# Shaping a minibinder against a Kae1-like domain

The surface this binder covers is a helical face flanked by loops, with small nonpolar side chains and prolines in the middle and charged residues around the rim. It belongs to a carbamoyltransferase Kae1-like domain-containing protein from Gammaproteobacteria. All structures and outcomes here are model predictions, plausible but untested by experiment.

Target sequence: MQRVARWRPFPLPGGERAAREPRRSALGLLYAAYGRDLGGEALDLRDGEQRTLLQALDRGVNTPLTGSVGRLFDAVAALLGLCQVMSFEGQAAQALQAAAERAPRQTPYPLELVHDGDGWLIDWRPMLTALLAERAAGRPVARIAARFHATVAAAVVEVAQRLHAGRVVLCGGCFQNRRLLGDTRAVLEDAGIAVWWPVRLPPGDGALACGQAAVVMARPGKTVQGPLAGVDGAN

Starting binder: KKISDSKFDKIYYKVMKKFYKKGKKPKKGEIKLFAEFFEFAEKKAEEYDEDEEDEFEEELEEFMKKLLKKR

Predicted complex (target, then binder):
Amino acid sequence: MQRVARWRPFPLPGGERAAREPRRSALGLLYAAYGRDLGGEALDLRDGEQRTLLQALDRGVNTPLTGSVGRLFDAVAALLGLCQVMSFEGQAAQALQAAAERAPRQTPYPLELVHDGDGWLIDWRPMLTALLAERAAGRPVARIAARFHATVAAAVVEVAQRLHAGRVVLCGGCFQNRRLLGDTRAVLEDAGIAVWWPVRLPPGDGALACGQAAVVMARPGKTVQGPLAGVDGAN
Amino acid sequence: KKISDSKFDKIYYKVMKKFYKKGKKPKKGEIKLFAEFFEFAEKKAEEYDEDEEDEFEEELEEFMKKLLKKR
């Protein structure tokens, strides 16, 4: 299995704790895009805690990089005020899906795809700036959340098209999100690309066996791993 | 017949990308700048019909040029 695309990585201040605190993923995302001033964005973090995390980011201490779309969902959920700290796994993604379901299918935000010699890098930075600009201008959270889902779906299609794929298999825990699954199916079908997904995704251990999780972009005889390969928490 | 939401988004993001620098760190105040641009674009779209896309795009480009000159 060869990875053919990845999301631009961003740091997770506090490492494993960031996985339970979407606000920390948001901090890392903003830091990666804008630096210490965070583009002027405020986060739901106590001043002392934020100062400590910024110092850790400056020094690269306990701030591992992630390319996970799951952490990107966490960060966006926090930026939209939907989930700051999780009580259970997947809460941030569920909140973002619920918000998106109040809006119809949207056009995607802009992304940049850059080939870096190792594959396609999906640069979320134009999306982040557009998303935050629309939030600051008062666009409803439901529409922004829906557009974010559309953007992730568009990334899948764009990679598939650059690889000349005739077929994509959607795997992984992120596609338990019905809005993301629906959006991704729709744009693949609109592009004339055959799409498969598990009709029954086994929970727990079965999902682990099935969903080491590839977006399979096939020409006959090829299997490759698509842009959602970094979804570590899917199991 | 006014510009549809879909055409608005297409033109708005086309202009935004033209002034967004690939691979460079965003400048200070970039989110606020693009929020002002978005607000202007939404208001101006009300003045254009579906078949005046080029004129709408040109007005958005001129606004961004002026906005960036002040910064």

The 71-residue minibinder meets the target mainly through its first two helices. Each mutant is built from, and compared with, the best design so far, called the reference. Mutations are always in the binder.

## 1. Met16→Leu

With Met16→Leu, predicted affinity is much lower. Methionine on helix 1 rests against the target's Thr129 and Ala130, whereas the mutant cannot be placed reliably. Leucine is also hydrophobic, but its shorter, branched shape may fit this shallow patch poorly.

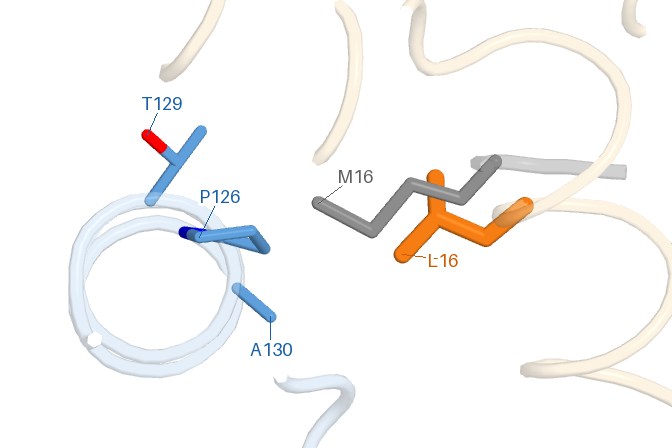
Met16→Leu beside the target's Pro126, Thr129 and Ala130, with the old side chain gray, the new one orange and target residues blue. Dashes in these pictures mark polar contacts in a single prediction; the text counts only contacts that most of the models share.

## 2. Tyr13→Leu, Met16→Leu and Lys24→Pro

Together, Tyr13→Leu, Met16→Leu and Lys24→Pro are strongly disfavored by the calculation. In the reference, Tyr13 lies against the target's Tyr109 and Pro110 and hydrogen-bonds to Glu134 and Arg147; the loop residue Lys24 has no steady partner. The mutant's position is again uncertain. Leu16 alone does as much, so we learn little about the other two mutations.

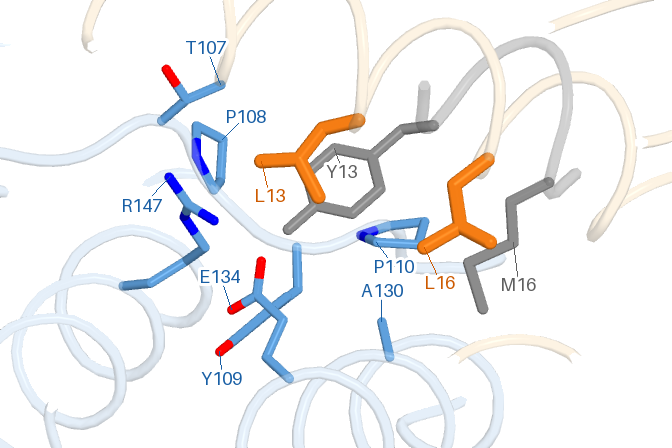
Tyr13→Leu and Met16→Leu with the target's Tyr109, Pro110, Ala130, Glu134 and Arg147.

## 3. Pro26→Ile and Glu30→Ile

The modelled interface improves with Pro26→Ile and Glu30→Ile. Loop position 26 gives up its contact with the target's Tyr34. On helix 2, where glutamate only grazed the target's Thr129, Ile30 now leans on both Tyr34 and Thr129. The binder's Tyr20 also gains contact with the target's Arg125 and Thr129. A nonpolar side chain beside the Tyr34 ring plausibly helps, though neither mutation is tested alone. Both enter the reference.

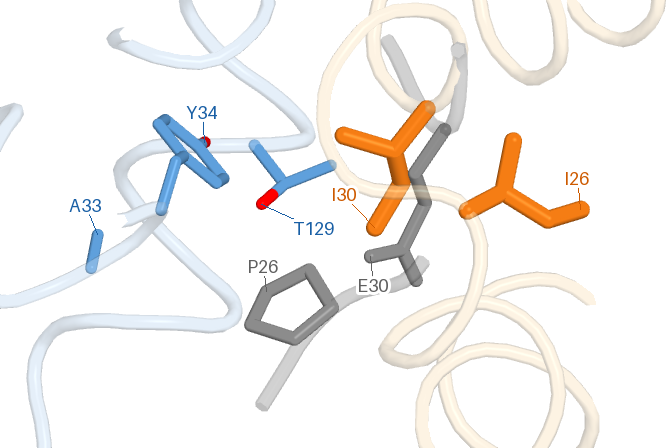
Pro26→Ile and Glu30→Ile near the target's Ala33, Tyr34 and Thr129.

## 4. Lys27→Leu

Lys27→Leu is predicted to bind far worse, and the model finds no dependable arrangement for it. This loop lysine only brushes the target's Tyr34, Asp37 and Gly39, too little contact to explain so large an effect.

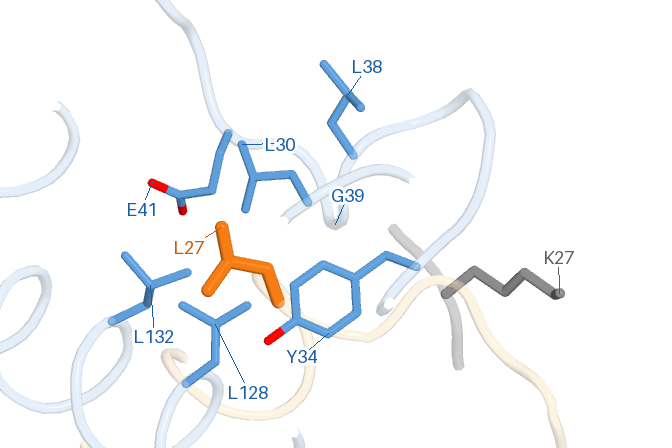
Lys27→Leu, overlaid on the reference pose, near the target's Tyr34, Leu38, Gly39 and Glu41.

## 5. Ile31→Tyr and Glu39→Ile

The pair Ile31→Tyr and Glu39→Ile underperforms badly in silico. On helix 2, Ile31 nestles among the target's Tyr34, Gly39, Glu41 and Leu132, and Glu39 touches Ala137. The mutant has no trustworthy placement. Tyrosine may be too bulky for that niche, but its effect cannot be separated from that of Ile39.

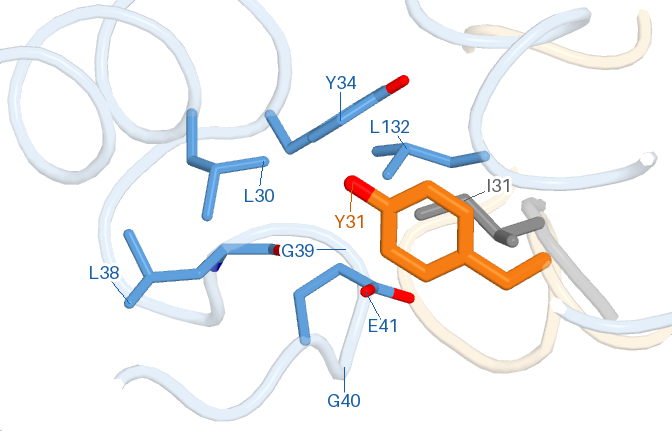
Ile31→Tyr, overlaid on the reference pose, among the target's Tyr34, Gly39, Glu41 and Leu132.

## 6. Ile31→Leu

Predicted affinity is lower for Ile31→Leu. Leucine keeps isoleucine's partners and adds the target's Thr129, while the binder's Ile30 loses that same threonine. The niche may prefer a side chain that branches close to the backbone, as isoleucine does.

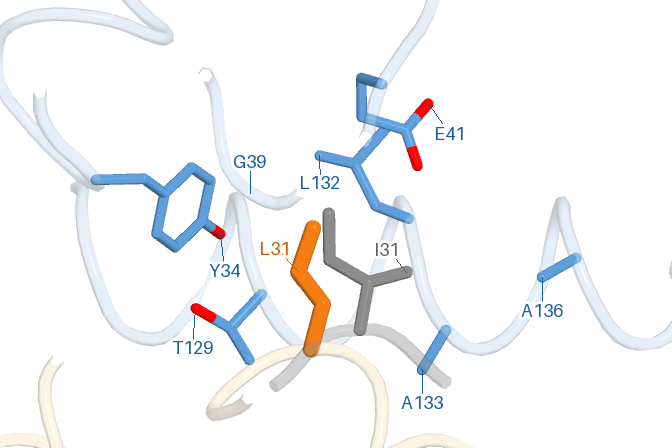
Ile31→Leu with the target's Tyr34, Gly39, Glu41, Thr129 and Leu132.

## 7. Lys28→Ser

Lys28→Ser leaves predicted affinity about level. The lysine skims the target's loop at Asp37, Gly39 and Gly40; serine settles against Asp37 and forms a backbone hydrogen bond with it. That bond may merely replace one to water. The reference keeps Lys28.

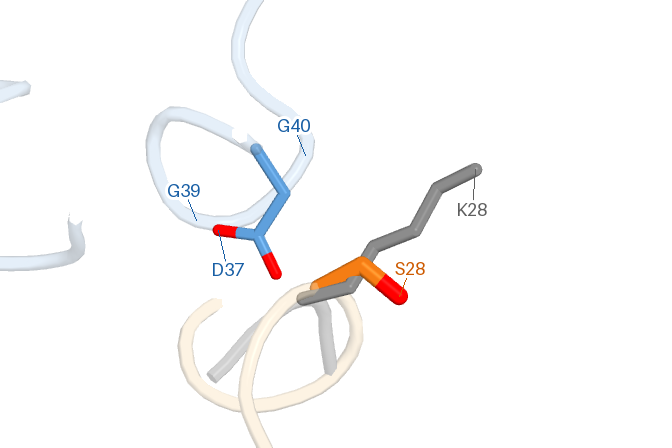
Lys28→Ser beside the target's Asp37, Gly39 and Gly40.

## 8. Lys17→Phe

Lys17→Phe is strongly favored by the calculation. On helix 1, lysine touches the target's Pro110 and hydrogen-bonds to the Leu111 backbone. Phenylalanine gives up that bond but spreads across Pro110, Glu112 and Pro126, and the binder's Lys24 gains a salt bridge to Glu112. Aromatic rings stack well against prolines, which likely accounts for much of the gain. Phe17 joins the reference.

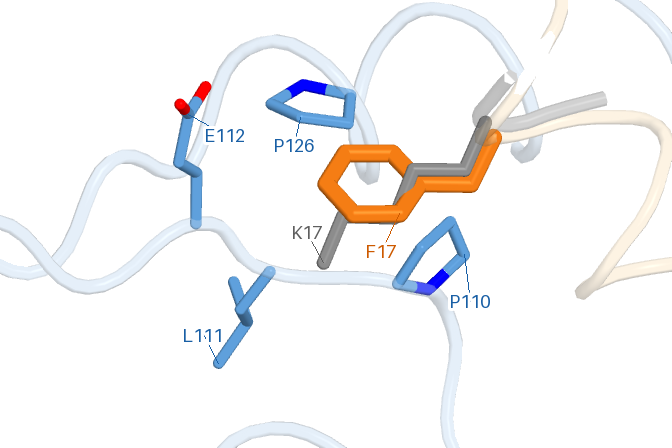
Lys17→Phe with the target's Pro110, Leu111, Glu112 and Pro126.

## 9. Asp5→Glu and Phe63→Tyr

With Asp5→Glu and Phe63→Tyr, the design performs about the same in silico. The longer Glu5 on helix 1 reaches a salt bridge with the target's Arg143 that aspartate lacks, while position 63 on helix 3 makes no steady contact either way. A charge pair at the rim may be worth little. Neither mutation is kept.

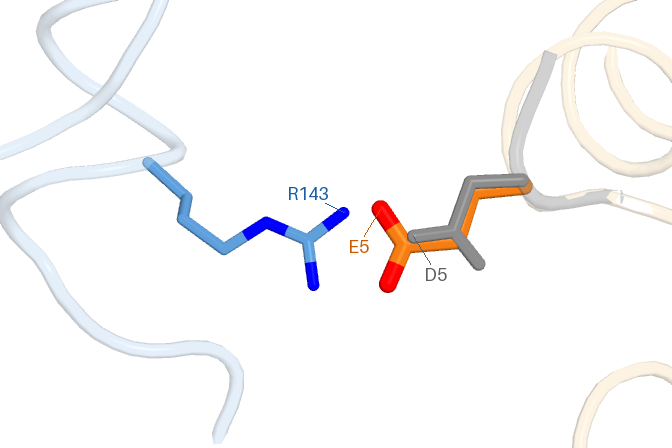
Asp5→Glu beside the target's Arg143.

## 10. Ser6→Glu, Met16→Leu and Ile31→Val

The modelled interface deteriorates sharply under Ser6→Glu, Met16→Leu and Ile31→Val. Position 6 has no lasting partner before or after. Leu16 holds the target's Ala130 but loses Thr129, and Val31 retains only Leu132. Given its showing alone, Leu16 is the leading suspect.

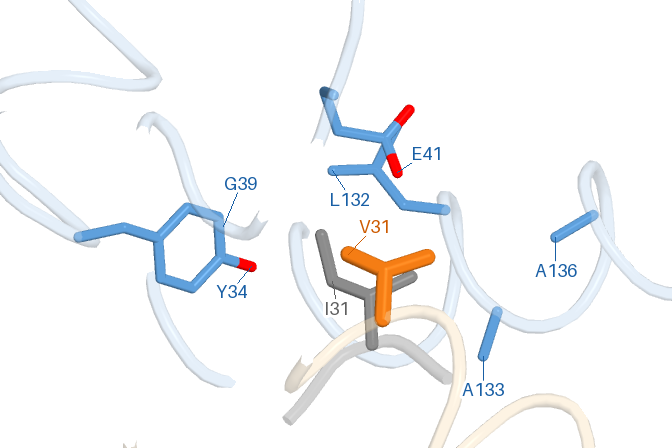
Ile31→Val among the target's Tyr34, Gly39, Glu41 and Leu132.

## 11. Phe17→Lys, Ile30→Glu and Glu52→Asp

Combining Phe17→Lys, Ile30→Glu and Glu52→Asp makes predicted affinity much lower. Lys17 recovers its hydrogen bond to the target's Leu111 backbone but leaves Glu112 and Pro126, and the binder's Lys24 loses its salt bridge. Glu30 still meets the target's Tyr34, and loop position 52 remains uninvolved. Undoing mutant 8 probably explains much of the drop.

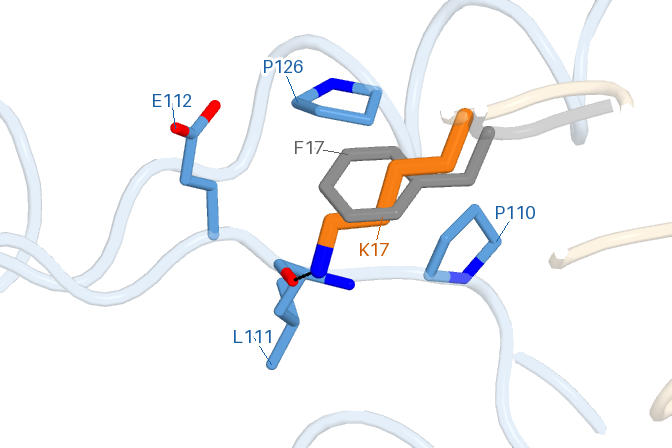
Phe17→Lys with the target's Pro110, Leu111, Glu112 and Pro126.

## 12. Phe17→Asn, Lys24→Arg and Ile30→Thr

The mutant with Phe17→Asn, Lys24→Arg and Ile30→Thr is predicted to bind much worse. Small, polar Asn17 hardly reaches the target's Pro110 and Pro126. Arg24 trades the Glu112 salt bridge for contact with the target's Tyr34, close to the like-charged Arg125. Thr30 keeps Tyr34 and adds a backbone hydrogen bond with the target's Gly39. The missing ring and the charge repulsion could both contribute.

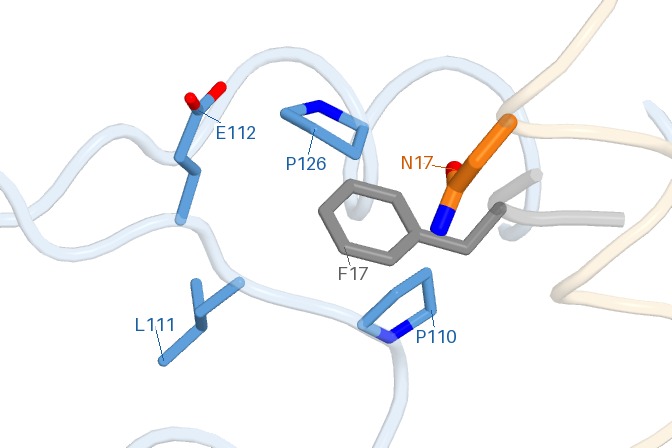
Phe17→Asn with the target's Pro110, Leu111, Glu112 and Pro126.

## 13. Tyr13→Leu, Met16→Phe and Ile31→Val

Tyr13→Leu, Met16→Phe and Ile31→Val together outperform the reference in silico. Leu13 drops tyrosine's hydrogen bonds and sits against the target's Thr107 and Arg147. Phe16 keeps Thr129 and Ala130 and extends to Pro110 and Pro126, while the smaller Val31 holds Tyr34 and Leu132. Nearby, the binder's Tyr12 gains hydrogen bonds to the target's Glu134 and Arg139, and Asp9 pairs with Arg139.

A flat ring at position 16 may cover surface that leucine cannot, though no mutant isolates it. Leu13 and Val31 previously appeared only alongside Leu16, a reminder that one mutation can obscure its companions. All three are carried forward.

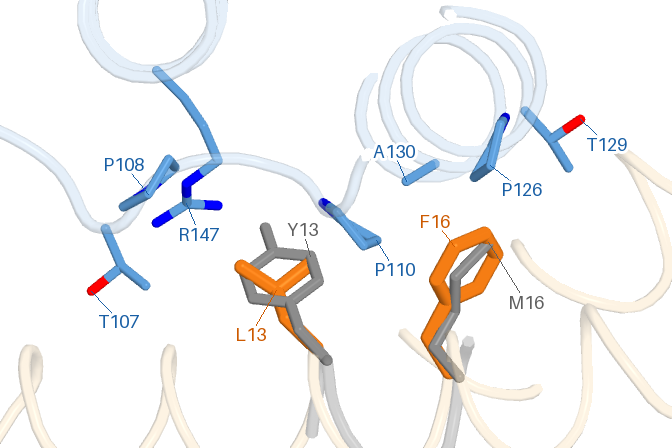
Tyr13→Leu and Met16→Phe with the target's Thr107, Pro110, Pro126, Thr129, Ala130 and Arg147.

## 14. Tyr12→Lys and Phe17→Trp

The calculation is largely indifferent to Tyr12→Lys with Phe17→Trp. Tryptophan covers the same target residues as phenylalanine. On helix 1, Lys12 replaces hydrogen bonds to the target's Glu134, Arg139 and Arg147 with a salt bridge to Glu134, but puts positive charge near both arginines. Attraction and repulsion may cancel. The reference stands.

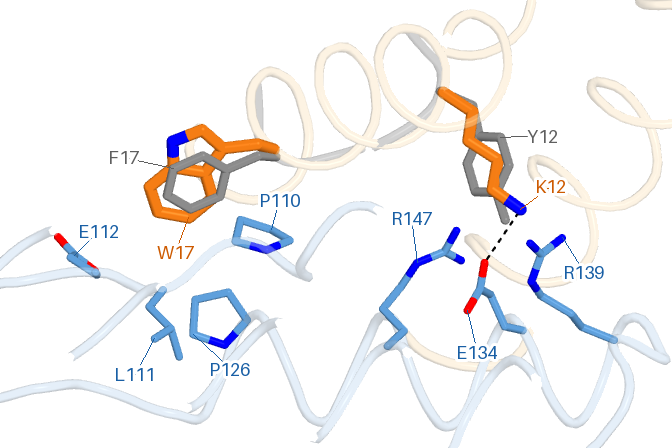
Tyr12→Lys and Phe17→Trp with the target's Pro110, Glu112, Pro126, Glu134, Arg139 and Arg147.

## 15. Asp9→His

Asp9→His is heavily disfavored by the calculation. Aspartate on helix 1 forms salt bridges with the target's Arg139, Arg143 and Arg147; histidine instead hydrogen-bonds to Thr107. The binder's Tyr12 loses its hydrogen bonds too. Negative charge at this spot seems to organize the whole polar cluster.

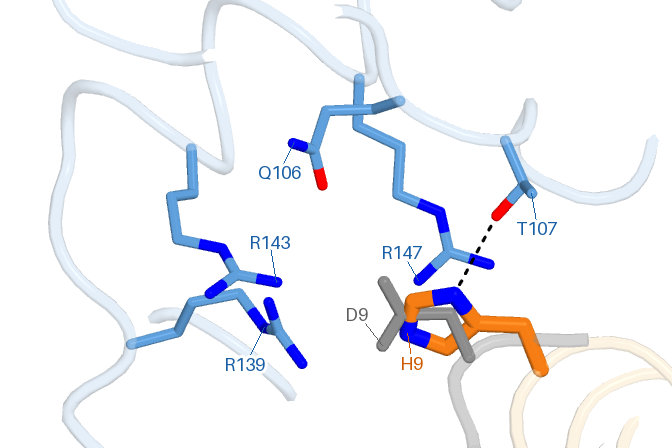
Asp9→His near the target's Thr107, Arg139, Arg143 and Arg147.

## 16. Glu39→Lys

Predicted affinity is essentially unchanged by Glu39→Lys. Either side chain rests on the target's Ala137, suggesting that charge matters little here. The binder's Phe38 gains contact with the target's Ala137 and Arg139, while Tyr12 loses its hydrogen bonds to the arginines. Glu39 stays.

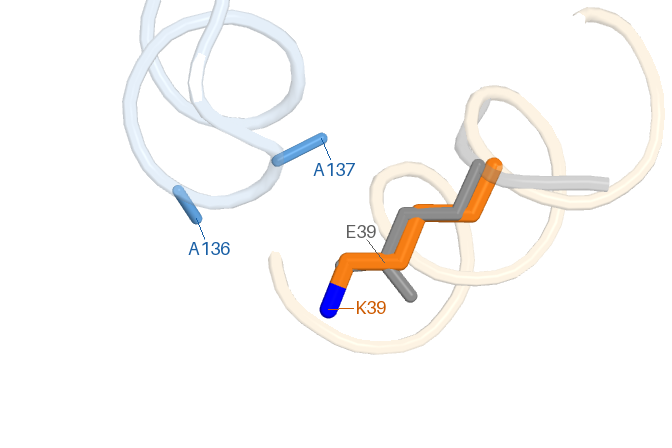
Glu39→Lys beside the target's Ala136 and Ala137.

## What this target wants

The best design is mutant 13, which carries Tyr13→Leu, Met16→Phe, Lys17→Phe, Pro26→Ile, Glu30→Ile and Ile31→Val. It is predicted to bind far better than the start, and its interface is modelled with confidence.

Final binder: KKISDSKFDKIYLKVFFKFYKKGKKIKKGIVKLFAEFFEFAEKKAEEYDEDEEDEFEEELEEFMKKLLKKR

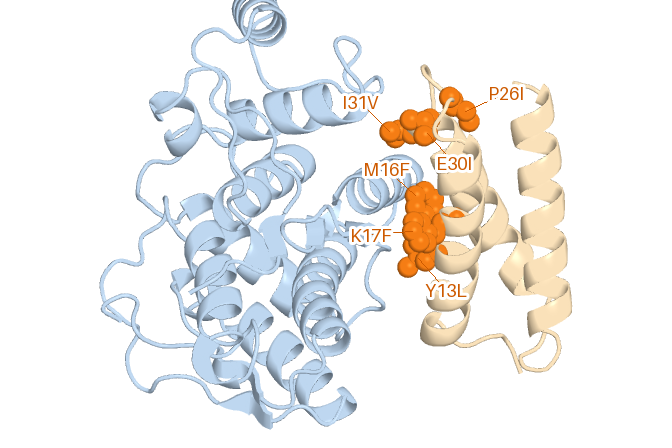
The final complex, with the target pale blue, the binder pale orange and side chains that differ from the start as orange spheres.

The predictions favor aromatic rings on helix 1, over the target's Pro110 and Pro126. Position 17 has the clearest evidence, with phenylalanine favored and tryptophan apparently tolerated. Phe16 sits beside it, and Tyr20 extends the patch over the target's Thr129.

They also favor an acidic residue at binder position 9, facing the target's Arg139, Arg143 and Arg147. On helix 2, the favored designs set compact, β-branched hydrophobics against the target's Tyr34, Thr129 and Leu132: isoleucine at 30, and isoleucine or valine at 31. The binder's Ala35 and Phe38 cover the target's Ala133 region, although neither is varied here.

Extra polar contacts at the rim bring little in the model. The choices it argues against are leucine at 16, 27 or 31, lysine or asparagine at 17, and losing the negative charge at 9.